# Reading a nanobody interface, mutation by mutation

The target is a response regulator transcription factor from Streptomyces.

Target sequence: MTAPARVGPSPSGGGPAVSLSPRQSEVLQHAANGLTIPETAHTMHLAVSTVHYHQQVILTALRARNMANAVLLACQAGVLDGRPRRHGDHAGFAAHVYRGEEPCEVCWVGERAYRAKRREARKVNAA

Starting nanobody, numbered sequentially rather than by an antibody scheme: EVQLVESGGGLVQAGESLRLSCAASGSITTILRMGWYRQPPGKQREGVAAITISGKEEYAESVKGRFAISKANAKNTVYLQMNSLRPEDTAVYYCKVHDTGGPYWGQGTQVTVSS

Backbone model:
């Protein structure tokens, strides 16, 4: 009988130094890019339960209420790494919206530029 | 409620080394990122080095290979080893610690490198 994912050992905020593993950092970055748990599992070649376990460890380490909150905290602190960061463009704006959070100022600038570019493209196509 | 205590600054000759320390105390929570910024005389503050919760080290191009960042998580302390110092490294160096409650800044420590 295997223990549930949340039963496994977790880092605590008051114990040994808190860190995230490379896999946990990758899971966090996929969540920041808007991937669901099944999409993250597929991309990382992991079981869905393994991704869920990593997300729980992330939540505990960051004292976050949910993954959207964890992503917000990581974004504000500038700790998303190992992949191109999606701030300051439409993809970065869309990621904030998917998480149900206020987009940062840099992402708003990128979204305004994206919308302006789309308006110009519609003019060309309508001609 | 969070205090950052910076130390290790001073006056040195070009080519010498200094080690900066910044210890966070008080109601500090999980630290996501900590590092150093500097403000040269008459210039805007610029990033120098940072270390993240995953242990990733980040450096400004002007200091790569000369400066090394490290941390002691049990002490909530970040260190900056500054080797091969140059006059253009002269600045007030500020510690920045970003925990889950947001960023905190140190008061700054002067580093002066004479030729």
């Amino acid at each position: 009988m295997t223990a549930p994912a949340r039963v496994g050992p977790s880092p605590s905020g008051g114990g040994p130094a808190v860190s995230l593993s490379p896999r946990q950092s990758e899971v966090l970055q996929h969540a920041a890019n808007g991937l669901t748990i099944p999409e993250t599992a597929h991309t990382m070649h992991l079981a869905v339960s393994t991704v869920h376990y990593h997300q729980q460890v992330i939540l505990t380490a960051l004292r976050a209420r949910n993954m959207a909150n964890a992503v917000l905290l990581a974004c504000q602190a500038g700790v998303l790494d190992g992949r191109p960061r999606r701030h300051g463009d439409h993809a970065g704006f869309a990621a904030h919206v998917y998480r149900g959070e206020e987009p940062c100022e840099v992402c708003w600038v990128g979204e305004r530029a994206y919308r302006a570019k789309r308006r110009e493209a519609r003019k060309v196509n309508a001609a | 409620e969070v205090q950052l205590v910076e130390s290790g600054g001073g006056l040195v000759q070009a080519g010498e080394s200094l080690r900066l320390s910044c210890a966070a105390s008080g109601s500090i929570t999980t630290i996501l990122r900590m590092g150093w910024y500097r403000q040269p005389p008459g210039k805007q503050r610029e990033g120098v080095a940072a270390i993240t919760i995953s242990g990733k080290e980040e450096y400004a191009e002007s200091v790569k290979g000369r400066f090394a960042i490290s941390k002691a998580n049990a002490k909530n302390t970040v260190y900056l080893q500054m080797n091969s110092l140059r006059p253009e490294d002269t600045a007030v160096y500020y510690c920045k610690v970003h925990d889950t409650g947001g960023p905190y800044w140190g008061q700054g420590t002067q580093v002066t490198v004479s030729s």

None of these binders was made or assayed, so every structure and every effect on binding is a prediction.

## 1. T29F

What happens when T29F puts an aromatic ring into the binder's CDR1 loop? The variant is inferior by the score, and the starting design remains the running best.

Binder Thr29 only grazes target Arg63, whereas Phe29 packs against it, and the binder shifts on the target. Closer contact is not automatically a gain: making room for the ring may disturb the fit elsewhere.

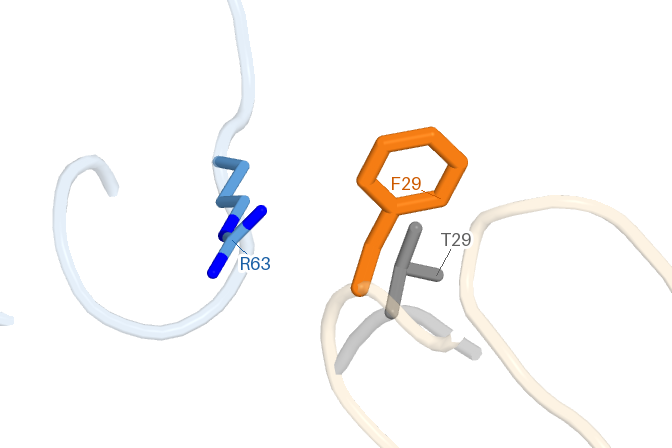
T29F beside target Arg63, with the old side chain in gray, the new one in orange and the target residue in blue. Here and below, any dashes link polar atoms that lie close in one sampled model; some don't hold up in repeat predictions, and the text doesn't count them.

## 2. L32V

How does the design respond to L32V, which shortens a hydrophobic side chain in CDR1? This mutation is predicted to be severely damaging and is dropped.

Binder Leu32 rests against a nonpolar patch formed by target Leu62, Leu73, Ala77 and Val79. With valine, the binder can no longer be placed reliably on the target. Valine is shorter and branches right beside the backbone, so it probably cannot fill the patch as leucine does.

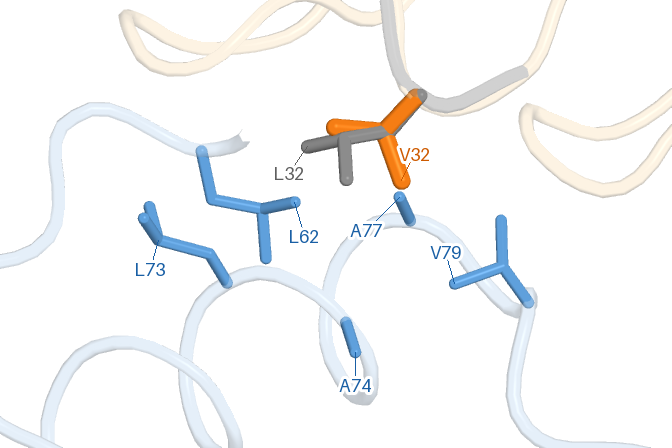
L32V among target Leu62, Leu73, Ala74, Ala77 and Val79.

## 3. S54W

What comes of S54W, which trades a small polar residue in CDR2 for the largest aromatic one? The variant is superior by the score and becomes the running best.

Binder Ser54 just brushes target Leu20 and Ser25. Trp54 lies against both and also reaches Gln24, Leu28 and Val79 of the target. The binder repositions, so that its Leu32 picks up target Ala74 while its Thr30 leaves target Val18. The likely source of the gain is the broad indole ring, which covers a largely nonpolar surface that serine is too small to span.

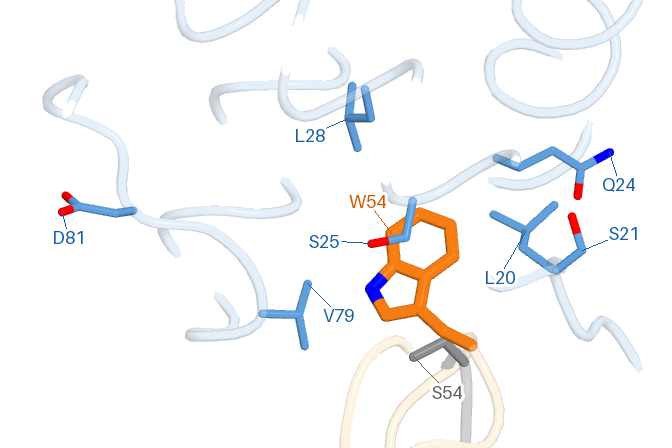
S54W with target Leu20, Gln24, Ser25, Leu28 and Val79 around it.

## 4. T30L and R33M

What if T30L and R33M together make CDR1 more hydrophobic? By the score, the result is far inferior to the running best, and neither mutation is kept.

Binder Thr30 had donated or accepted a hydrogen bond at the backbone of target Ala61, and binder Arg33 had leaned on target Val79. The variant yields no dependable bound arrangement. Leucine has no hydroxyl for that hydrogen bond and methionine removes a charge, but the harm cannot be assigned to either alone.

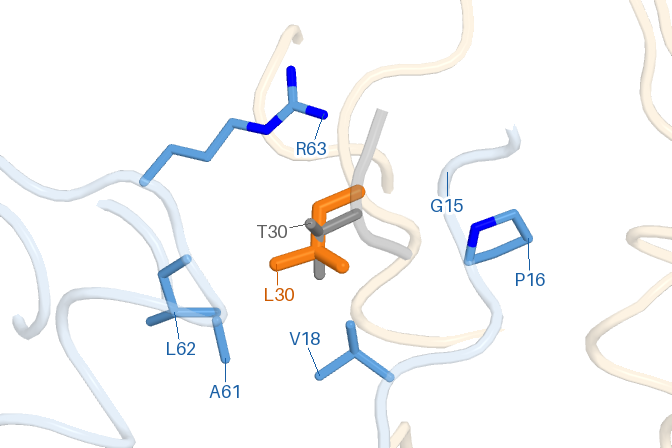
T30L near target Val18, Ala61, Leu62 and Arg63.

## 5. I53P

Does the rigid ring introduced by I53P suit CDR2? The prediction is that it is highly damaging, so isoleucine stays.

Binder Ile53 lies along target Val18, Ser19 and Leu20, and its backbone forms a hydrogen bond with that of Leu20. No convincing complex emerges with proline. Proline lacks an amide hydrogen and restricts the shape of the loop, either of which could break this backbone pairing.

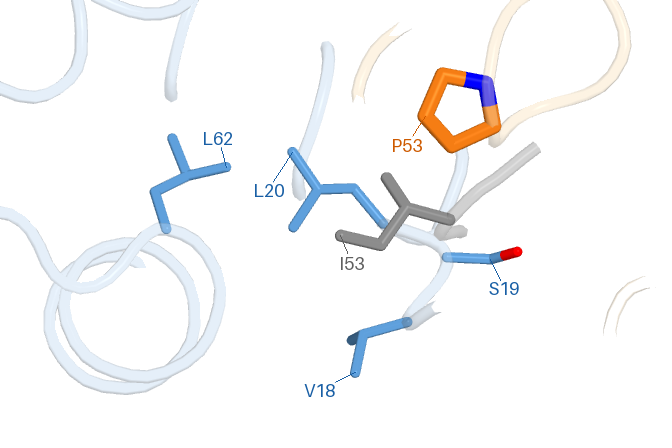
I53P alongside target Val18, Ser19, Leu20 and Leu62.

## 6. T29D

How does a negative charge fare in CDR1, placed there by T29D? It is predicted to be advantageous, and Asp29 joins Trp54 in the running best.

In the preceding design, binder Thr29 makes only glancing contact with target Pro16. Asp29 forms a salt bridge with target Arg63, and neighboring binder Thr30 gains a hydrogen bond to the backbone of target Gly15. Phenylalanine reached the same arginine and lost ground, which suggests that complementary charge matters more here than bulk.

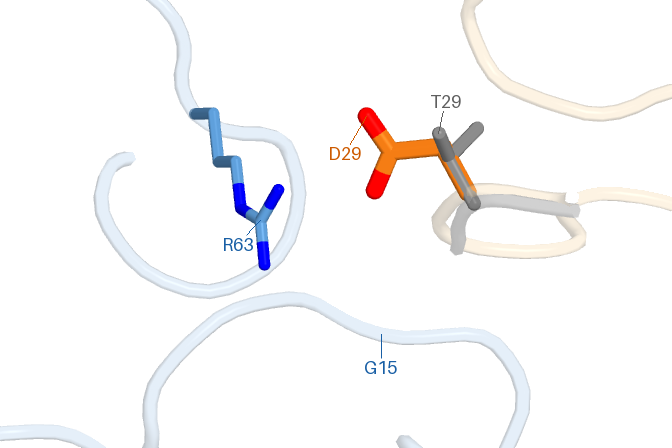
T29D with target Gly15 and Arg63.

## 7. W54T

What follows when W54T replaces the CDR2 tryptophan with a compact, branched residue? The score puts this variant far below the running best, and Trp54 is retained.

Binder Trp54 spans target Leu20, Ser21, Gln24, Ser25, Leu28 and Val79, of which Thr54 keeps only Leu20 and Ser25. Binder Ile53 gains target Val79, but CDR1 loses its links from Thr30, Leu32 and Arg33 to target Gly15, Ala74 and Val79, respectively. Threonine, like serine, seems too small for this site, and the ring may also help seat the neighboring loop.

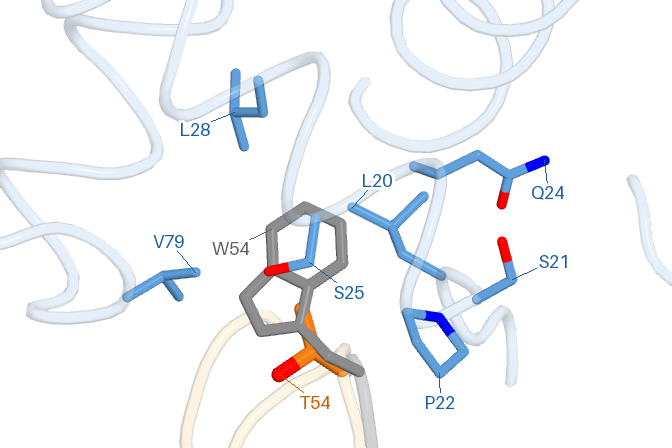
W54T facing target Leu20, Ser21, Gln24, Ser25, Leu28 and Val79.

## 8. G55N

What is the effect of G55N, which adds a polar side chain next to the binder's Trp54? The mutation is predicted to be damaging and is left behind.

Binder Gly55 has no consistent contact with the target, and Asn55 merely skims target Ser19. Binder Asp29 adds packing against target Arg63, but binder Thr30 loses its hydrogen bond to target Gly15, and binder Ile31 parts from target Pro16. Glycine may allow a CDR2 turn that holds the rest of the interface in better register.

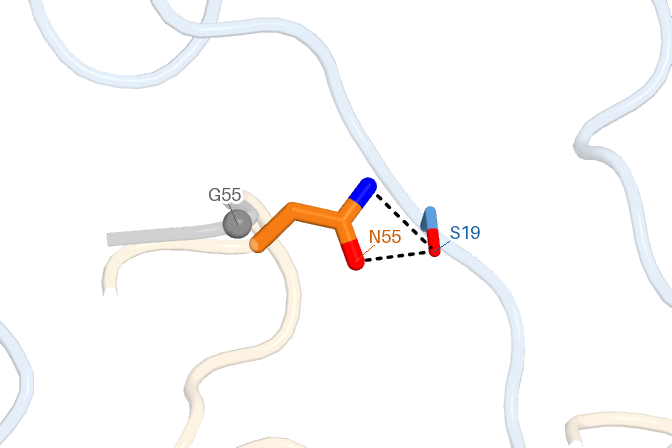
G55N next to target Ser19.

## 9. R33V and T52N

How do R33V in CDR1 and T52N in CDR2 work as a pair? They give a variant that is greatly inferior by the score, leaving the running best unchanged.

Both binder positions touch target Val79 before and after the change. However, the binder moves, its Ile28 and Ile31 lose target Pro16, and its Thr30 loses the bond to target Gly15. Keeping the local contacts may come at the expense of more distant ones, though which mutation drives this is unresolved.

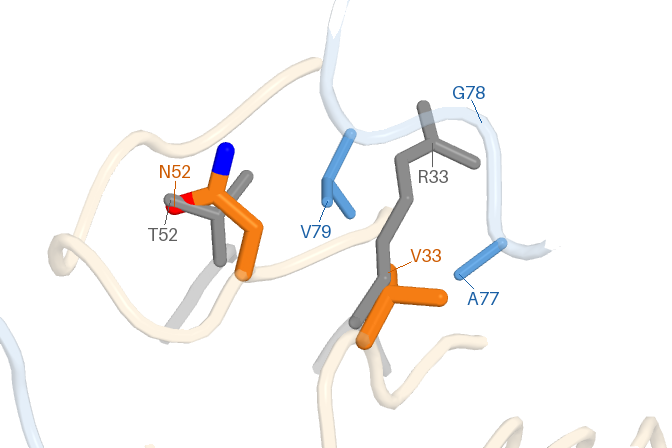
R33V and T52N by target Ala77, Gly78 and Val79.

## 10. I53L and W54S

What happens in CDR2 when I53L is combined with W54S, a return to the original serine? Together they are predicted to be very damaging, and both are discarded.

Binder Ile53 had paired with the backbone of target Leu20, while Trp54 had covered the adjoining target helix and Val79. The variant has no trustworthy docked position. Losing the ring plausibly contributes, but the starting design docked with Ser54, so the change in branching at position 53 may matter too.

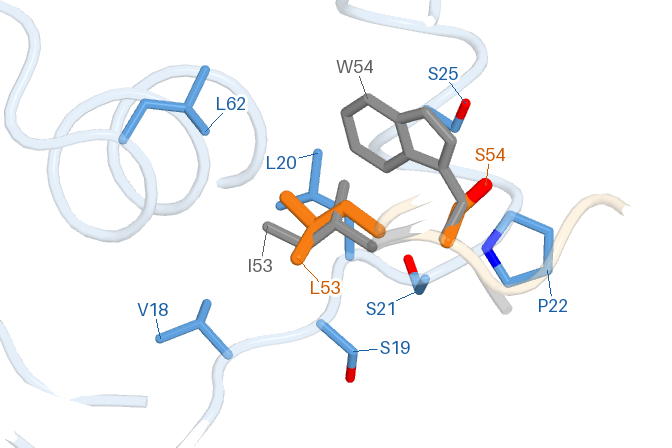
I53L and W54S near target Val18, Ser19, Leu20, Ser21 and Ser25.

## 11. I28L

Does I28L, an exchange between isomers in CDR1, make a difference? It is predicted to be tolerated, coming out about level with the running best, which keeps Ile28.

Either side chain sits against target Pro16, so this contact appears indifferent to where the chain branches. Binder Leu32 loses its contact with target Ala74 at no evident cost.

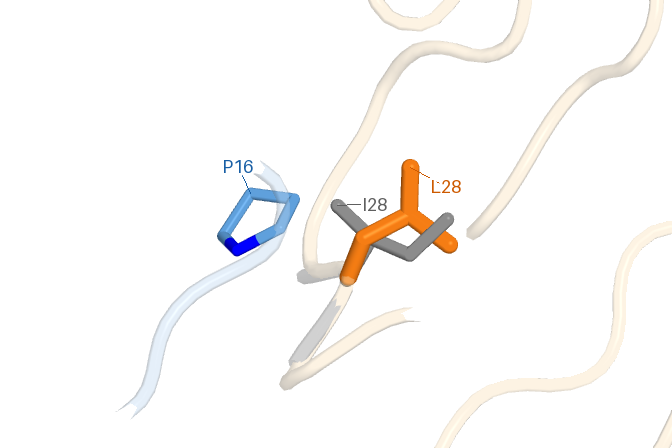
I28L beside target Pro16.

## 12. I28L and E57I

What if I28L comes with E57I, which swaps an acidic CDR2 residue for a hydrophobic one? This variant is superior by the score, and both mutations enter the running best.

Binder Leu28 meets target Pro16 just as isoleucine did, and neither Glu57 nor Ile57 holds a lasting contact with the target. Because I28L alone changed little, the gain seems to depend on E57I, by itself or in combination. The contacts do not explain it.

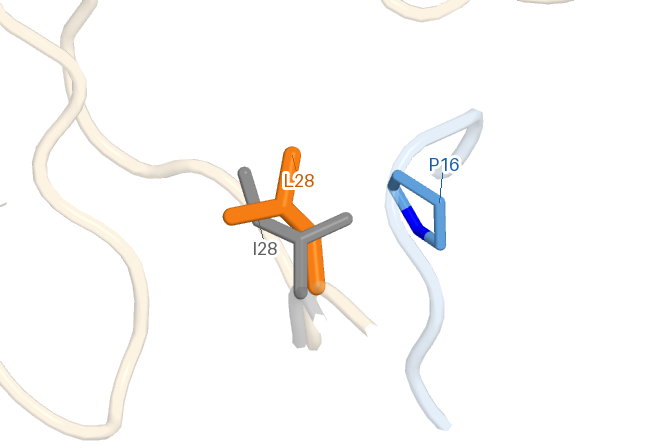
The I28L mutation of this pair, with target Pro16.

## 13. L32I

How does L32I fare, keeping the size of this CDR1 side chain while moving its branch? The variant is inferior by the score, so Leu32 remains.

Binder Ile32 still contacts target Leu62, Ala77 and Val79, but meets Leu73 in place of Ala74. Binder Trp54 trades target Gln24 for Ser21 and loses a hydrogen bond to the backbone of target Val79. Isoleucine and valine both branch beside the backbone and both fall short, so the patch seems to select for leucine's shape as well as its hydrophobicity.

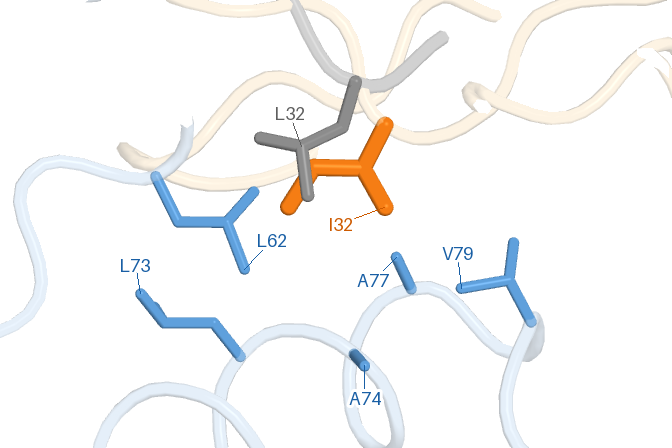
L32I among target Leu62, Leu73, Ala74, Ala77 and Val79.

## 14. G55N

What does G55N do now that the binder carries Leu28 and Ile57? Once more it is predicted to be damaging, and glycine is kept.

A faint contact between binder Gly55 and target Leu20 gives way to a faint one between Asn55 and target Ser19, while binder Thr30 loses its packing against target Val18. A setback in both backgrounds strengthens the inference that this turn is better served by glycine.

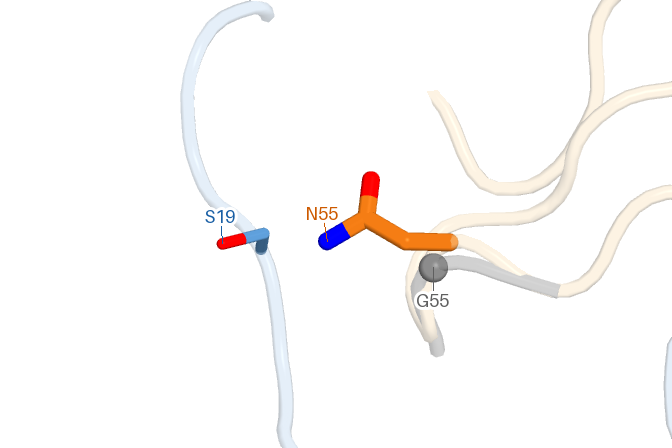
G55N with target Ser19 nearby.

## 15. G55N and G101R

What results from pairing G55N with G101R, which adds a positive charge to CDR3? By the score the pair is inferior, and neither is adopted.

Binder Asn55 again grazes target Ser19, and binder Thr30 again leaves target Val18. Position 101 has no stable target contact as glycine or arginine, although binder His98 gains a hydrogen bond to the backbone of target Gln76. Whatever the arginine contributes, it does not offset the cost seen with G55N alone.

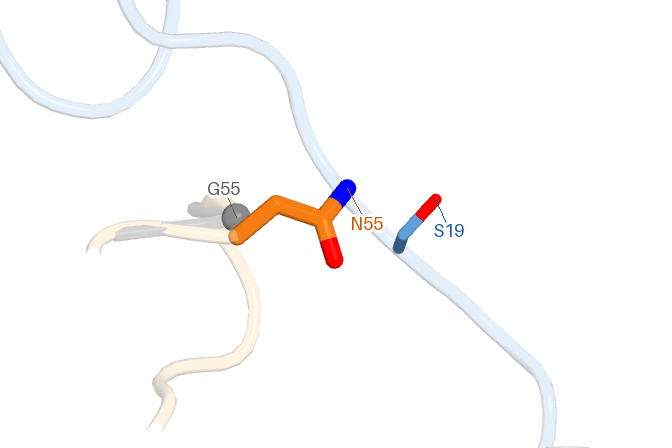
The G55N mutation of this pair, with target Ser19.

## The final design

The best design overall is variant 12, which carries I28L, T29D, S54W and E57I. It is far superior to the start by the score, and its interface is predicted with confidence.

Final sequence: EVQLVESGGGLVQAGESLRLSCAASGSLDTILRMGWYRQPPGKQREGVAAITIWGKIEYAESVKGRFAISKANAKNTVYLQMNSLRPEDTAVYYCKVHDTGGPYWGQGTQVTVSS

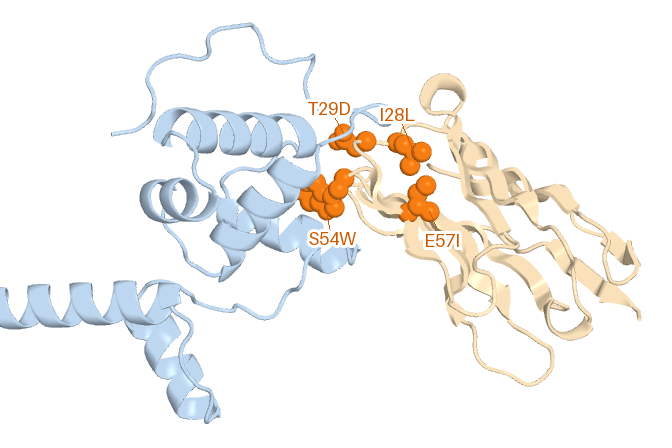
The whole final complex, with the target in pale blue, the binder in pale orange and the side chains that differ from the start as orange spheres.

## What this target wants from a binder

The predictions favor an interface carried mainly by CDR1 and CDR2. At binder position 54 they favor a large aromatic side chain, with tryptophan spreading across target Leu20, Gln24, Ser25, Leu28 and Val79. At position 32 they favor leucine, fitted against target Leu62, Ala74, Ala77 and Val79, and at position 29 an aspartate to pair with target Arg63.

Hydrogen bonds to the target's backbone accompany this packing. Binder Thr30 bonds to target Gly15 and Ala61, and the backbone of binder Ile53 pairs with target Leu20. Binder position 28 accepts either leucine or isoleucine against target Pro16, while Ile57 is favored alongside Leu28 for reasons the contacts leave open.

The predictions argue against small residues at binder position 54, valine or isoleucine at 32, phenylalanine at 29, proline at 53 and asparagine in place of Gly55. They also disfavor T30L with R33M, and R33V with T52N, though only as pairs. A new contact is best judged by what happens across the whole modelled interface, since a local gain often comes with a loss in the neighboring loop.